The target is a bacterial esterase.

Target sequence: MPKDMNNPVDHINTSQADSLPGVLEFRWTEAGKGLVRGGFEVAPKHFSPHGLLHGAAIVALADSACGFGCLASLPEGARGFATSELKTNFIGTARDGRVSCEARLVHAGRTTQVWDAEIRSEASGRTIALFRCTQMLLYPAASTGGRQTSTEQS

Starting binder sequence: GRYIPEKWRVIIIGARKGKLLLVVDIDGEVFFISARQESEELRVENPVKVQGKNYKLTLDMIVKDDEILEVELRLDELTEEEVNN

Predicted complex (target, then binder):
């Protein structure tokens, strides 16, 4: 890459430090319309008490990815979103190495977006989880004078 | 040179402890930009790449209660020398 530092994820990675994705040490490598990529290096904080990668860490990664993707993909007039539904199928695990997530927009409606995410272990090259969520898009309640704020879900 | 976008939008997607996280959409290209807000009036400057060229993005904003009341966007092309700084 040239020397310019116009990577849009740098702002996300620095801004999240005190929130859940930051505490879990997620790092984003791409974030734009319809696509987000990121991951984390497996560490003790990501484990369940039984020594397996905690499913909630996987869900947090996928949900965060889909949230940033939704915010980058908002149709005109929408100011944020709320997640109404999510589902994860845990089909593998990881004990070390990098866990990666690729989130893709699969349905872009005026009032909803549906996102898929695939979570992989880079050490094994295998998919360890499949994730889907539905985002309900938020519009100003009074068509005039509404605030332009983020949703608290990212 | 100066780039004049056909469509653009700025949305505040996070506001905590005097820091804003913005989504800026310029002709379909999306940028996440953070900025420190010290008053209701603020200027945000950030290098961006639009359609393969580097620009200095300048946003002059009035933000009150996490709501953008006014925003002006400018994109001024950066030289290779300016990009390296």
């Amino acid at each position: 890459m040239p020397k310019d530092m116009n990577n849009p994820v740098d702002h996300i990675n620095t801004s999240q430090a005190d929130s859940l994705p930051g505490v879990l040490e997620f790092r984003w490598t791409e974030a734009g319309k319809g696509l987000v990529r990121g991951g984390f290096e497996v560490a003790p904080k990501h484990f369940s008490p039984h020594g397996l990668l905690h499913g909630a860490a996987i869900v947090a990664l996928a949900d965060s990815a889909c949230g940033f993707g939704c915010l980058a993909s908002l149709p005109e007039g929408a100011r944020g979103f709320a997640t109404s539904e999510l589902k994860t199928n845990f089909i593998g695990t990881a004990r070390d190495g990098r866990v990666s997530c690729e989130a893709r927009l699969v349905h872009a409606g005026r009032t909803t977006q549906v996102w898929d995410a695939e979570i992989r272990s880079e050490a094994s090259g295998r998919t360890i989880a499949l994730f889907r969520c539905t985002q309900m898009l938020l519009y100003p309640a009074a068509s005039t004078g509404g605030r332009q704020t983020s949703t608290e879900q990212s | 040179g100066r780039y004049i976008p056909e469509k653009w939008r700025v949305i505040i997607i996070g506001a905590r402890k005097g820091k804003l996280l913005l989504v800026v959409d310029i002709d379909g290209e999306v940028f996440f930009i953070s900025a420190r807000q010290e008053s209701e009036e603020l200027r945000v400057e950030n290098p961006v790449k639009v359609q393969g060229k580097n620009y200095k993005l300048t946003l002059d904003m009035i933000v009150k209660d996490d709501e953008i009341l006014e925003v002006e966007l400018r994109l001024d092309e950066l030289t290779e020398e300016e990009v390296n700084n």

Every structure described here, and every gain, loss or lack of change in binding, is a computational estimate rather than a measurement.

## Trial 1

In the binder, Arg9 hydrogen-bonds to the backbone of target Leu74 and Pro75, while Phe32 rests against target Pro8, Ile12, Ala31, Phe68 and Ala72. What does Arg9His/Phe32Met do?

Prediction: Computed affinity decreases sharply, and no reliable binding arrangement emerges. Taking an aromatic ring out of a hydrophobic patch is a plausible cause, though either replacement could be responsible. The starting design remains the template, the best design so far, on which the next trial builds.

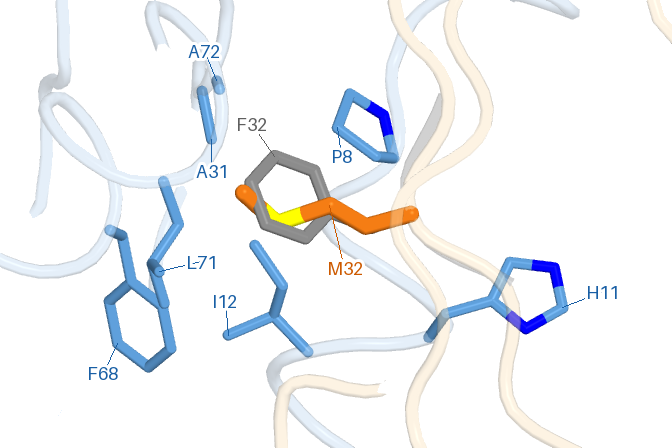
Phe32Met near target Pro8, Ile12, Phe68 and Ala72, with the old side chain gray, the new one orange and target residues blue. Dashes in these pictures mark polar contacts in a single prediction; some don't hold up in repeat predictions, and the text doesn't count them.

## Trial 2

Binder Ser34, on strand 3, lies against target His11 and hydrogen-bonds to it through both backbone and side chain. Loop residue Asp66 has no lasting contact. How does Ser34Ala/Asp66Leu fare?

Prediction: It ranks about level with the template and is set aside. The binder shifts, but Ala34 keeps the backbone bond and packing with His11, which suggests that the serine hydroxyl is dispensable.

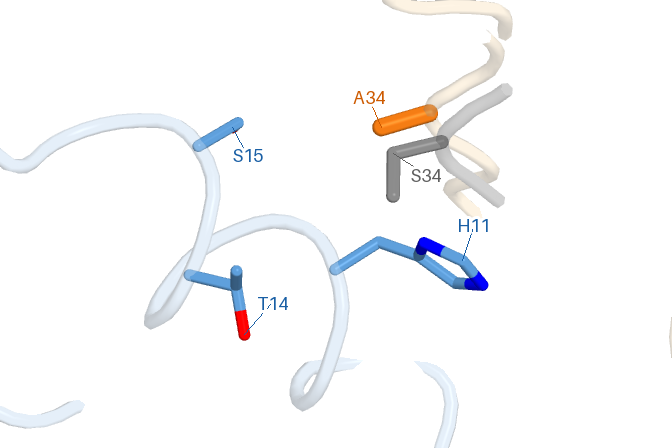
Ser34Ala beside target His11, Thr14 and Ser15.

## Trial 3

Neither Val10, on the binder's first strand, nor loop residue Asp65 touches the target consistently. What follows from Val10Gln/Asp65Glu?

Prediction: The pair is expected to hurt badly and is dropped. The binder can no longer be placed with confidence. Contacts do not explain this, although losing a strand-favoring valine might unsettle the fold.

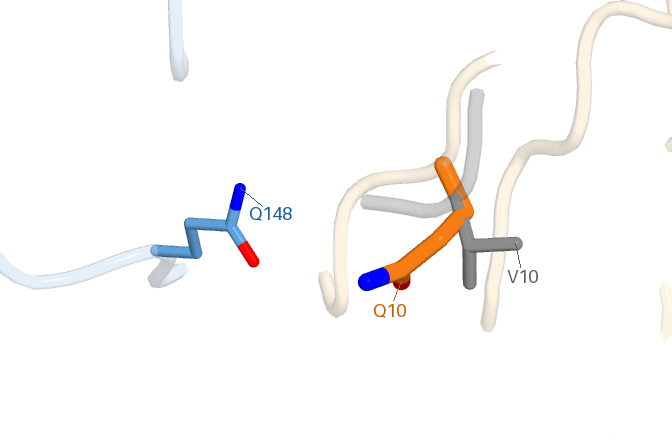
Val10Gln laid onto the template's pose, with target Gln148.

## Trial 4

On strand 1, binder Ile11 only grazes target Leu74, Ala78 and Arg79, while Ile13 leans on target Leu71. What is the effect of Ile11Val/Ile13Gly?

Prediction: Modelled affinity increases greatly, and this becomes the template. The binder shifts, Val11 settles against Leu74 and Arg79, and Gly13 scarcely reaches Leu71, which binder Phe32 now contacts. Binder Arg16 takes over from Lys17 in a salt bridge to target Asp18. Smaller side chains may let the sheet seat better, but neither replacement can be credited alone.

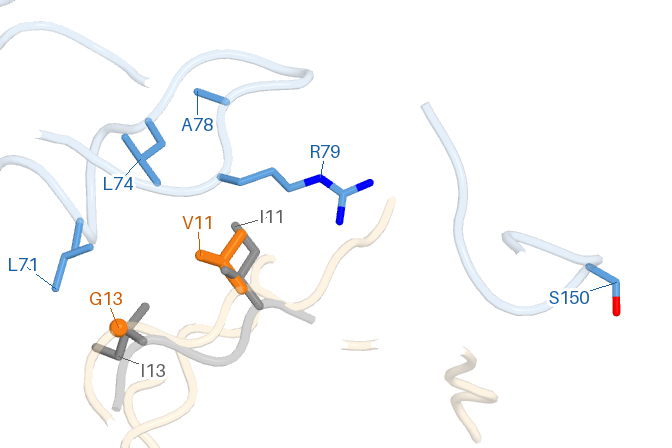
Ile11Val/Ile13Gly with target Leu71, Leu74, Ala78 and Arg79.

## Trial 5

Binder Ser34 hydrogen-bonds to target His11, and Asn54, on strand 5, brushes target Asn6. What comes of Ser34Ala/Asn54His?

Prediction: Computed affinity is essentially unchanged, and the template stays. Ala34 keeps the backbone bond and rests on His11, while His54 meets target Met5. These added contacts apparently bring no net benefit.

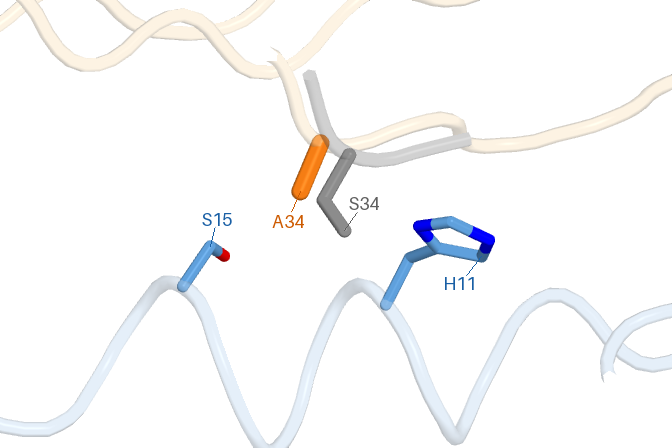
Ser34Ala with target His11 and Ser15.

## Trial 6

Tyr3, in a binder loop, has no regular partner on the target. What happens with Tyr3Phe/Ser34Ala, which also removes the serine's side-chain bond to target His11?

Prediction: The variant ranks about the same and is not kept. Phe3 stays out of the interface, and Ala34 holds His11 through backbone bonding and packing. Neither hydroxyl seems to matter much.

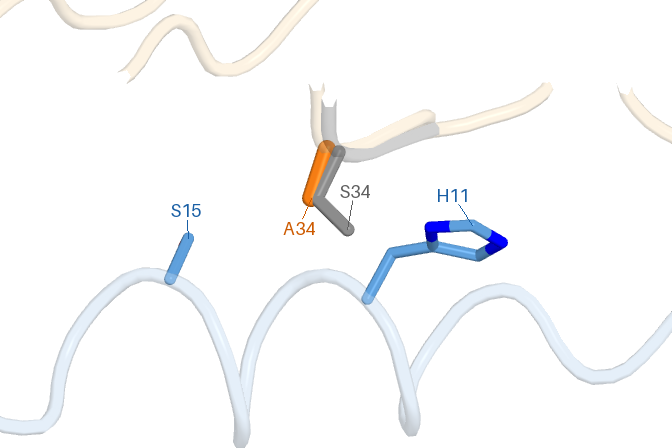
Ser34Ala next to target His11 and Ser15.

## Trial 7

Binder Val50, on strand 4, lacks a stable target contact, whereas Ser34 bonds to target His11. Where does Ser34Ala/Val50Ile rank?

Prediction: It ranks alongside the template, which is retained. Ala34 again preserves the backbone bond, and Ile50 finds no partner, so its extra carbon probably adds nothing to the interface.

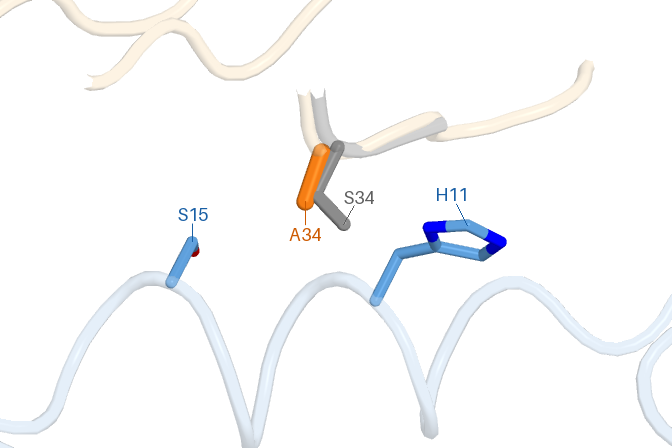
Target His11 and Ser15 around Ser34Ala.

## Trial 8

Glu6Lys/Ser34Ala reverses a charge in a binder loop with no persistent target contact and trims the serine bonded to target His11. How does binding respond?

Prediction: The pair is expected neither to help nor to hurt, and is left behind. Ala34 behaves as before. Lys6 only skims target Gln153, perhaps too lightly for its charge to count.

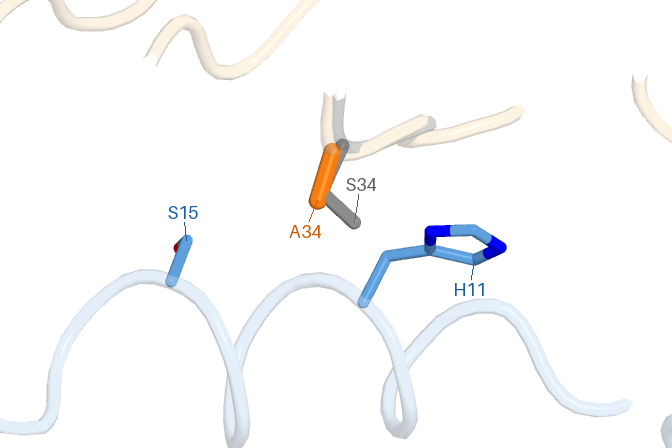
Ser34Ala shown with target His11 and Ser15.

## Trial 9

Binder Ser34 bonds to target His11, while Glu72, on strand 6, has no settled contact. What does Ser34Lys/Glu72Thr bring?

Prediction: Estimated affinity holds steady, so the template stands. Lys34 keeps the backbone bond, lies along His11 and hydrogen-bonds to target Thr14, while Thr72 grazes target Ser150 and Thr151. Losses elsewhere, including binder Arg16's salt bridge to target Asp18, may offset these gains.

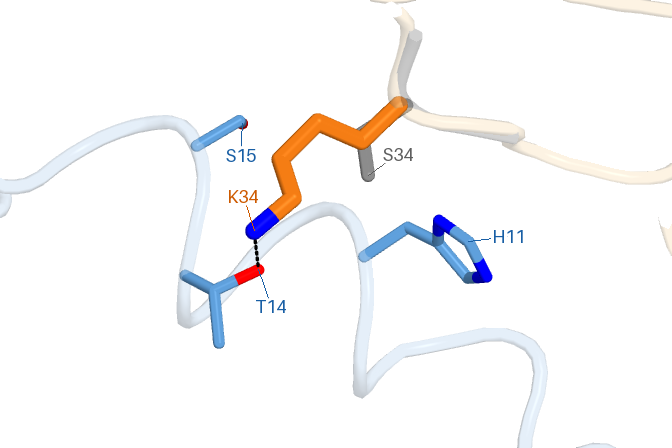
Ser34Lys with target His11, Thr14 and Ser15.

## Trial 10

Binder Arg16, on strand 1, pairs with target Asp18, and Phe32, on strand 3, sits among target Ile12, Ala31, Phe68, Leu71 and Ala72. How does Arg16Gln/Phe32Tyr compare?

Prediction: It is predicted to bind more weakly and is discarded. Neutral Gln16 loses the salt bridge. Tyr32 hydrogen-bonds to the Phe68 backbone and reaches target Pro8, but leaves Leu71. Burying a hydroxyl in this nonpolar patch may cost more than the bond repays, though the lost charge could also contribute.

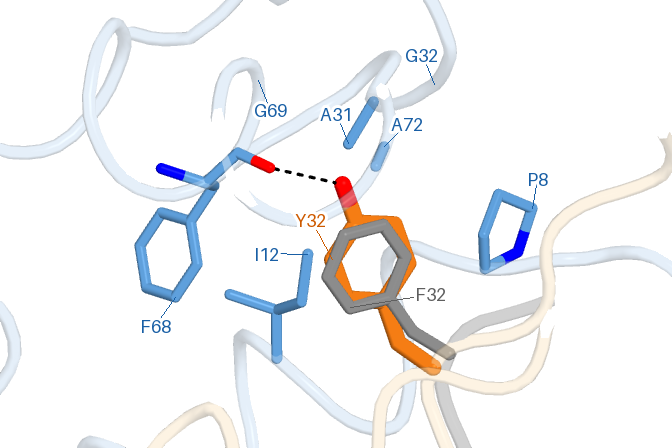
Phe32Tyr among target Pro8, Ile12, Ala31, Phe68 and Ala72.

## Trial 11

Binder Pro47, on strand 4, lightly touches target Met5, and terminal Asn85 has no lasting contact. What results from Pro47Asn/Asn85Lys?

Prediction: The pair is predicted to improve binding and enters the template. Asn47 rests on Met5 and makes a backbone-to-backbone hydrogen bond with target Asn6, while Lys85 just reaches target Asp4. Binder Phe31 and Phe32 also engage Asn6, although Arg16 and Asn46 lose their bonds to target Asp18 and His11, respectively. Proline lacks a backbone NH, so replacing it plausibly lets the strand pair with the target.

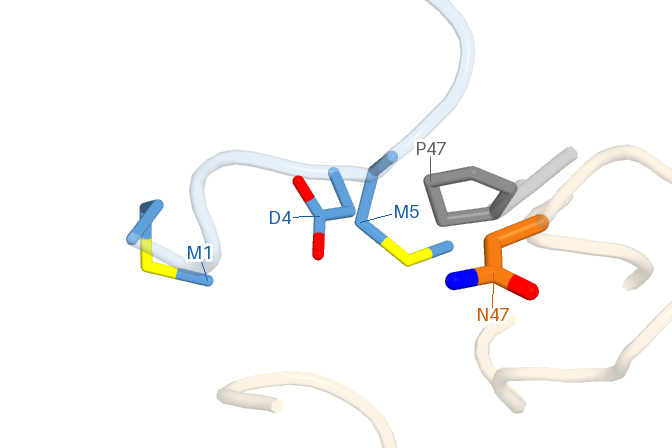
Pro47Asn near target Met1, Asp4 and Met5.

## Trial 12

Binder Glu70, on strand 6, has marginal contact with target Arg147, as does helical Asn84 with target Pro2. What does Glu70Lys/Asn84Ser change?

Prediction: The ranking hardly moves, and the template is unaltered. Lys70 still only brushes Arg147, and Ser84 has no steady partner. Such peripheral side chains seem to contribute little.

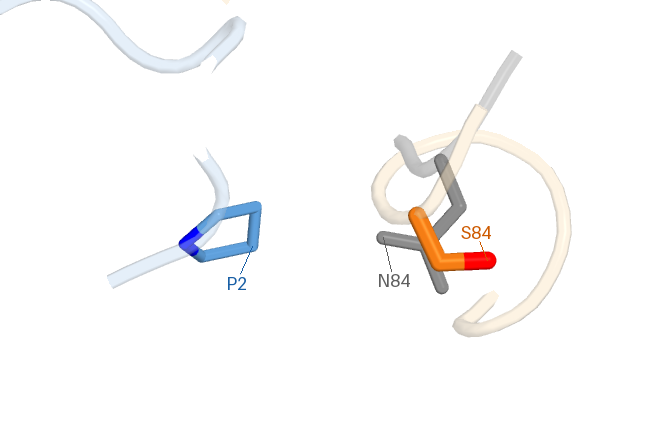
Asn84Ser with target Pro2.

## Trial 13

On strand 2, binder Leu21 fits against target His11, Ser15 and Phe68. Binder Glu72 skims target Thr149 and Thr151. How does Leu21Ile/Glu72Trp perform?

Prediction: It ranks lower and is not adopted. Ile21 trades leucine's partners for target Ile12, and Trp72 lies on Thr149. Isoleucine branches closer to the backbone and may fit this helical surface less well, but the bulky tryptophan could share the blame.

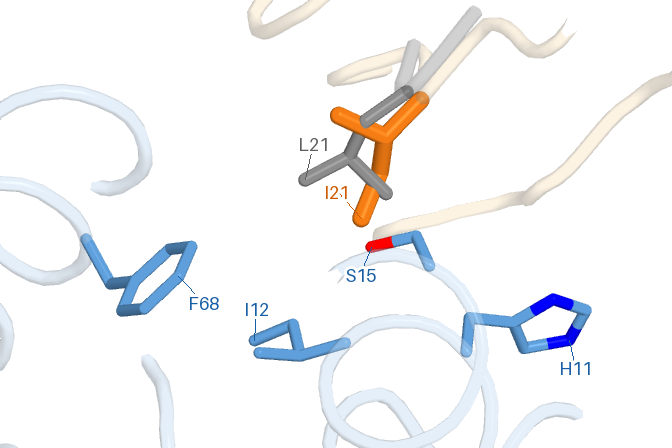
Leu21Ile among target His11, Ile12, Ser15 and Phe68.

## Trial 14

The backbone of binder loop residue Gly28 bonds to target Lys33, and Asn47 engages target Met5 and the Asn6 backbone. What is expected of Gly28Ala/Asn47Asp?

Prediction: The pair is predicted to impair binding, so the template stays. Ala28 loses the bond to Lys33. Asp47 still contacts Met5, but it and binder Phe32 and Asn46 all lose hydrogen bonds to Asn6. The added methyl may strain the loop, or the new charge may disfavor pairing near target Asp4.

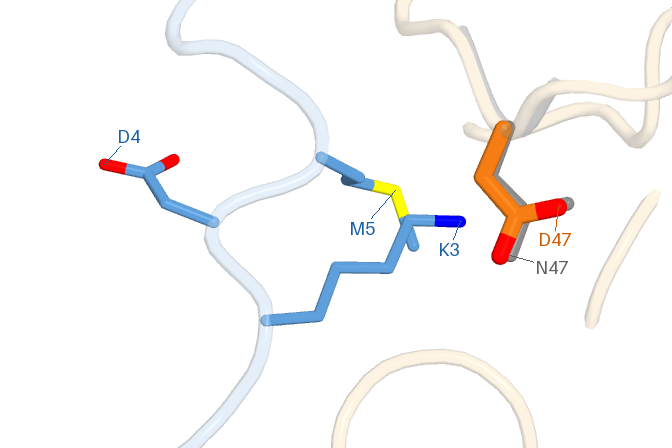
Asn47Asp beside target Lys3, Asp4 and Met5.

## Trial 15

Binder Arg9 lies against target Leu74 and hydrogen-bonds to the backbone there and at Ala78. Binder Ser34 bonds to target His11. What happens with Arg9Trp/Ser34Leu?

Prediction: The variant is predicted to bind more tightly and becomes the template. Trp9 covers target Leu74 and Glu76. Leu34 keeps the backbone bond and spreads over target His11, Thr14 and Ser15. Binder Lys17 regains its salt bridge to target Asp18, while Leu21 leaves target Phe68. Broader nonpolar packing seems to outweigh the lost side-chain hydrogen bonds, though each replacement's share is unknown.

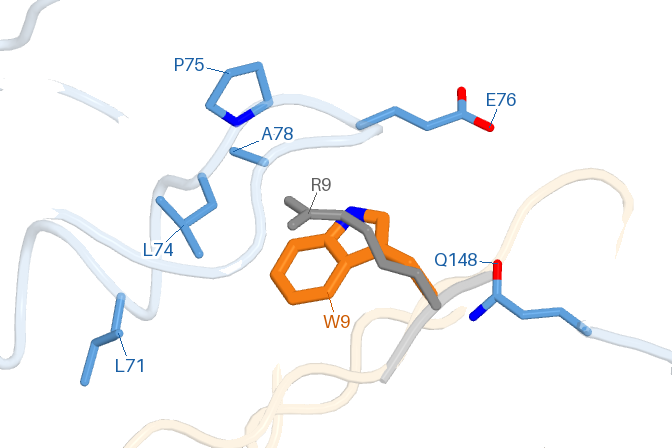
Arg9Trp with target Leu74, Pro75, Glu76 and Ala78.

## Trial 16

Binder Leu34 contacts target His11, Thr14 and Ser15, and Leu73, on strand 6, pairs its backbone with that of target Thr149 and Thr151. What does Leu34His/Leu73Thr do?

Prediction: Computed affinity decreases steeply, and the variant is rejected. There is no dependable model of the complex to explain why. Since position 34 accepts quite different side chains, suspicion leans toward Thr73 disturbing the pairing strand, but histidine is not cleared.

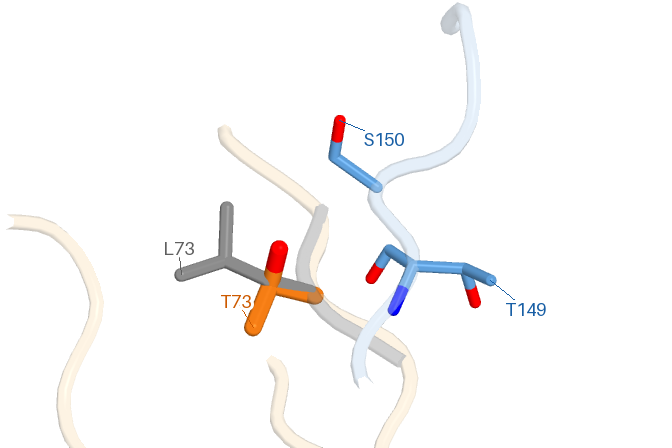
Leu73Thr laid onto the template's pose, with target Thr149 and Ser150.

## Trial 17

Binder loop residue Arg2 rests on target Glu152 and Gln153, and Phe31, on strand 3, on target Asn6. Where does Arg2Phe/Phe31Tyr rank?

Prediction: It ranks far lower and is abandoned. Its placement is too uncertain to read contacts from. Removing a positive charge near Glu152 might be costly, as might adding a hydroxyl at position 31.

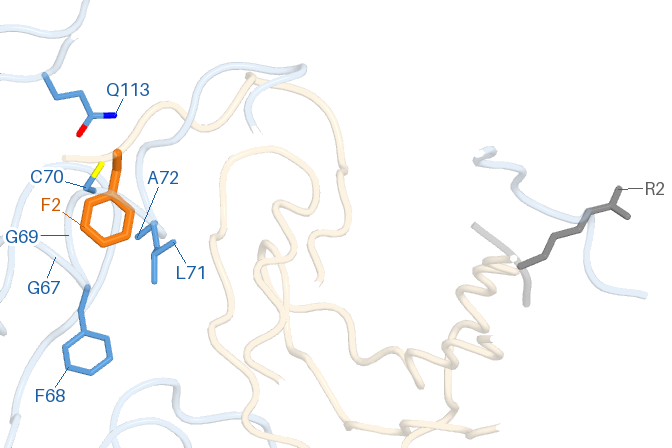
Arg2Phe laid onto the template's pose, with target residues including Phe68, Leu71, Ala72 and Gln113.

## Trial 18

Binder Arg2 contacts target Glu152 and Gln153, while helical Val83 grazes target Pro2 and Met5. How does Arg2Asn/Val83Ser fare?

Prediction: The pair is expected to hurt and is not carried forward. Neither Asn2 nor Ser83 keeps a regular target contact. Asparagine probably lacks arginine's reach, and serine the nonpolar surface of valine, but their effects cannot be separated.

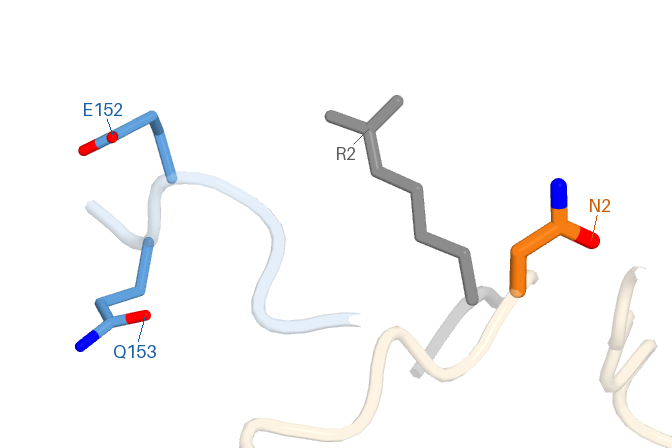
Arg2Asn with target Glu152 and Gln153.

## Which design ranks highest?

The design from trial 15 ranks highest, far above the start. It carries Arg9Trp/Ile11Val/Ile13Gly/Ser34Leu/Pro47Asn/Asn85Lys.

Final binder sequence: GRYIPEKWWVVIGGARKGKLLLVVDIDGEVFFILARQESEELRVENNVKVQGKNYKLTLDMIVKDDEILEVELRLDELTEEEVNK

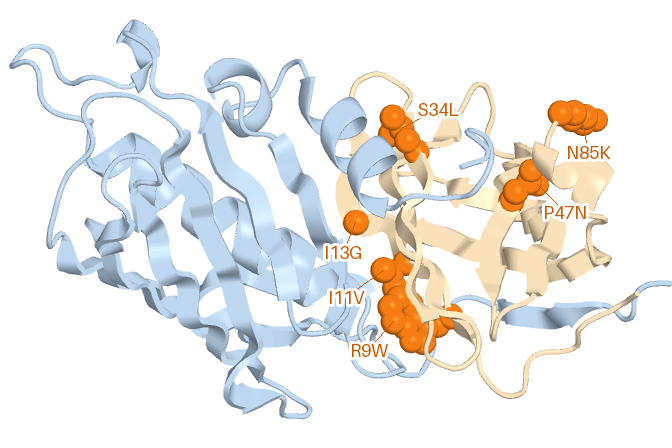
The final complex, with the target pale blue, the binder pale orange and side chains that differ from the start as orange spheres.

## What does this target want from a binder?

The predictions favor a nonpolar sheet face, with binder Phe32 in the patch formed by target Pro8, Ile12, Phe68, Leu71 and Ala72, and Leu21 and Leu34 against the target's His11 helix. On strand 1 they favor the smaller Val11 and Gly13, with a broad Trp9 over target Leu74.

Backbone pairing holds the edges of the modelled interface: binder Asn47 with target Asn6, and binder Leu69, Val71 and Leu73 with target Arg147, Thr149 and Thr151. Complementary charges surround it, including binder Lys17 with target Asp18 and binder Asp25 with target Lys33.

Because replacements come in pairs, the warnings are tentative. The predictions argue against methionine or tyrosine at binder position 32, isoleucine at 21, proline or aspartate at 47, and giving up Arg2, Val10, Gly28 or Leu73.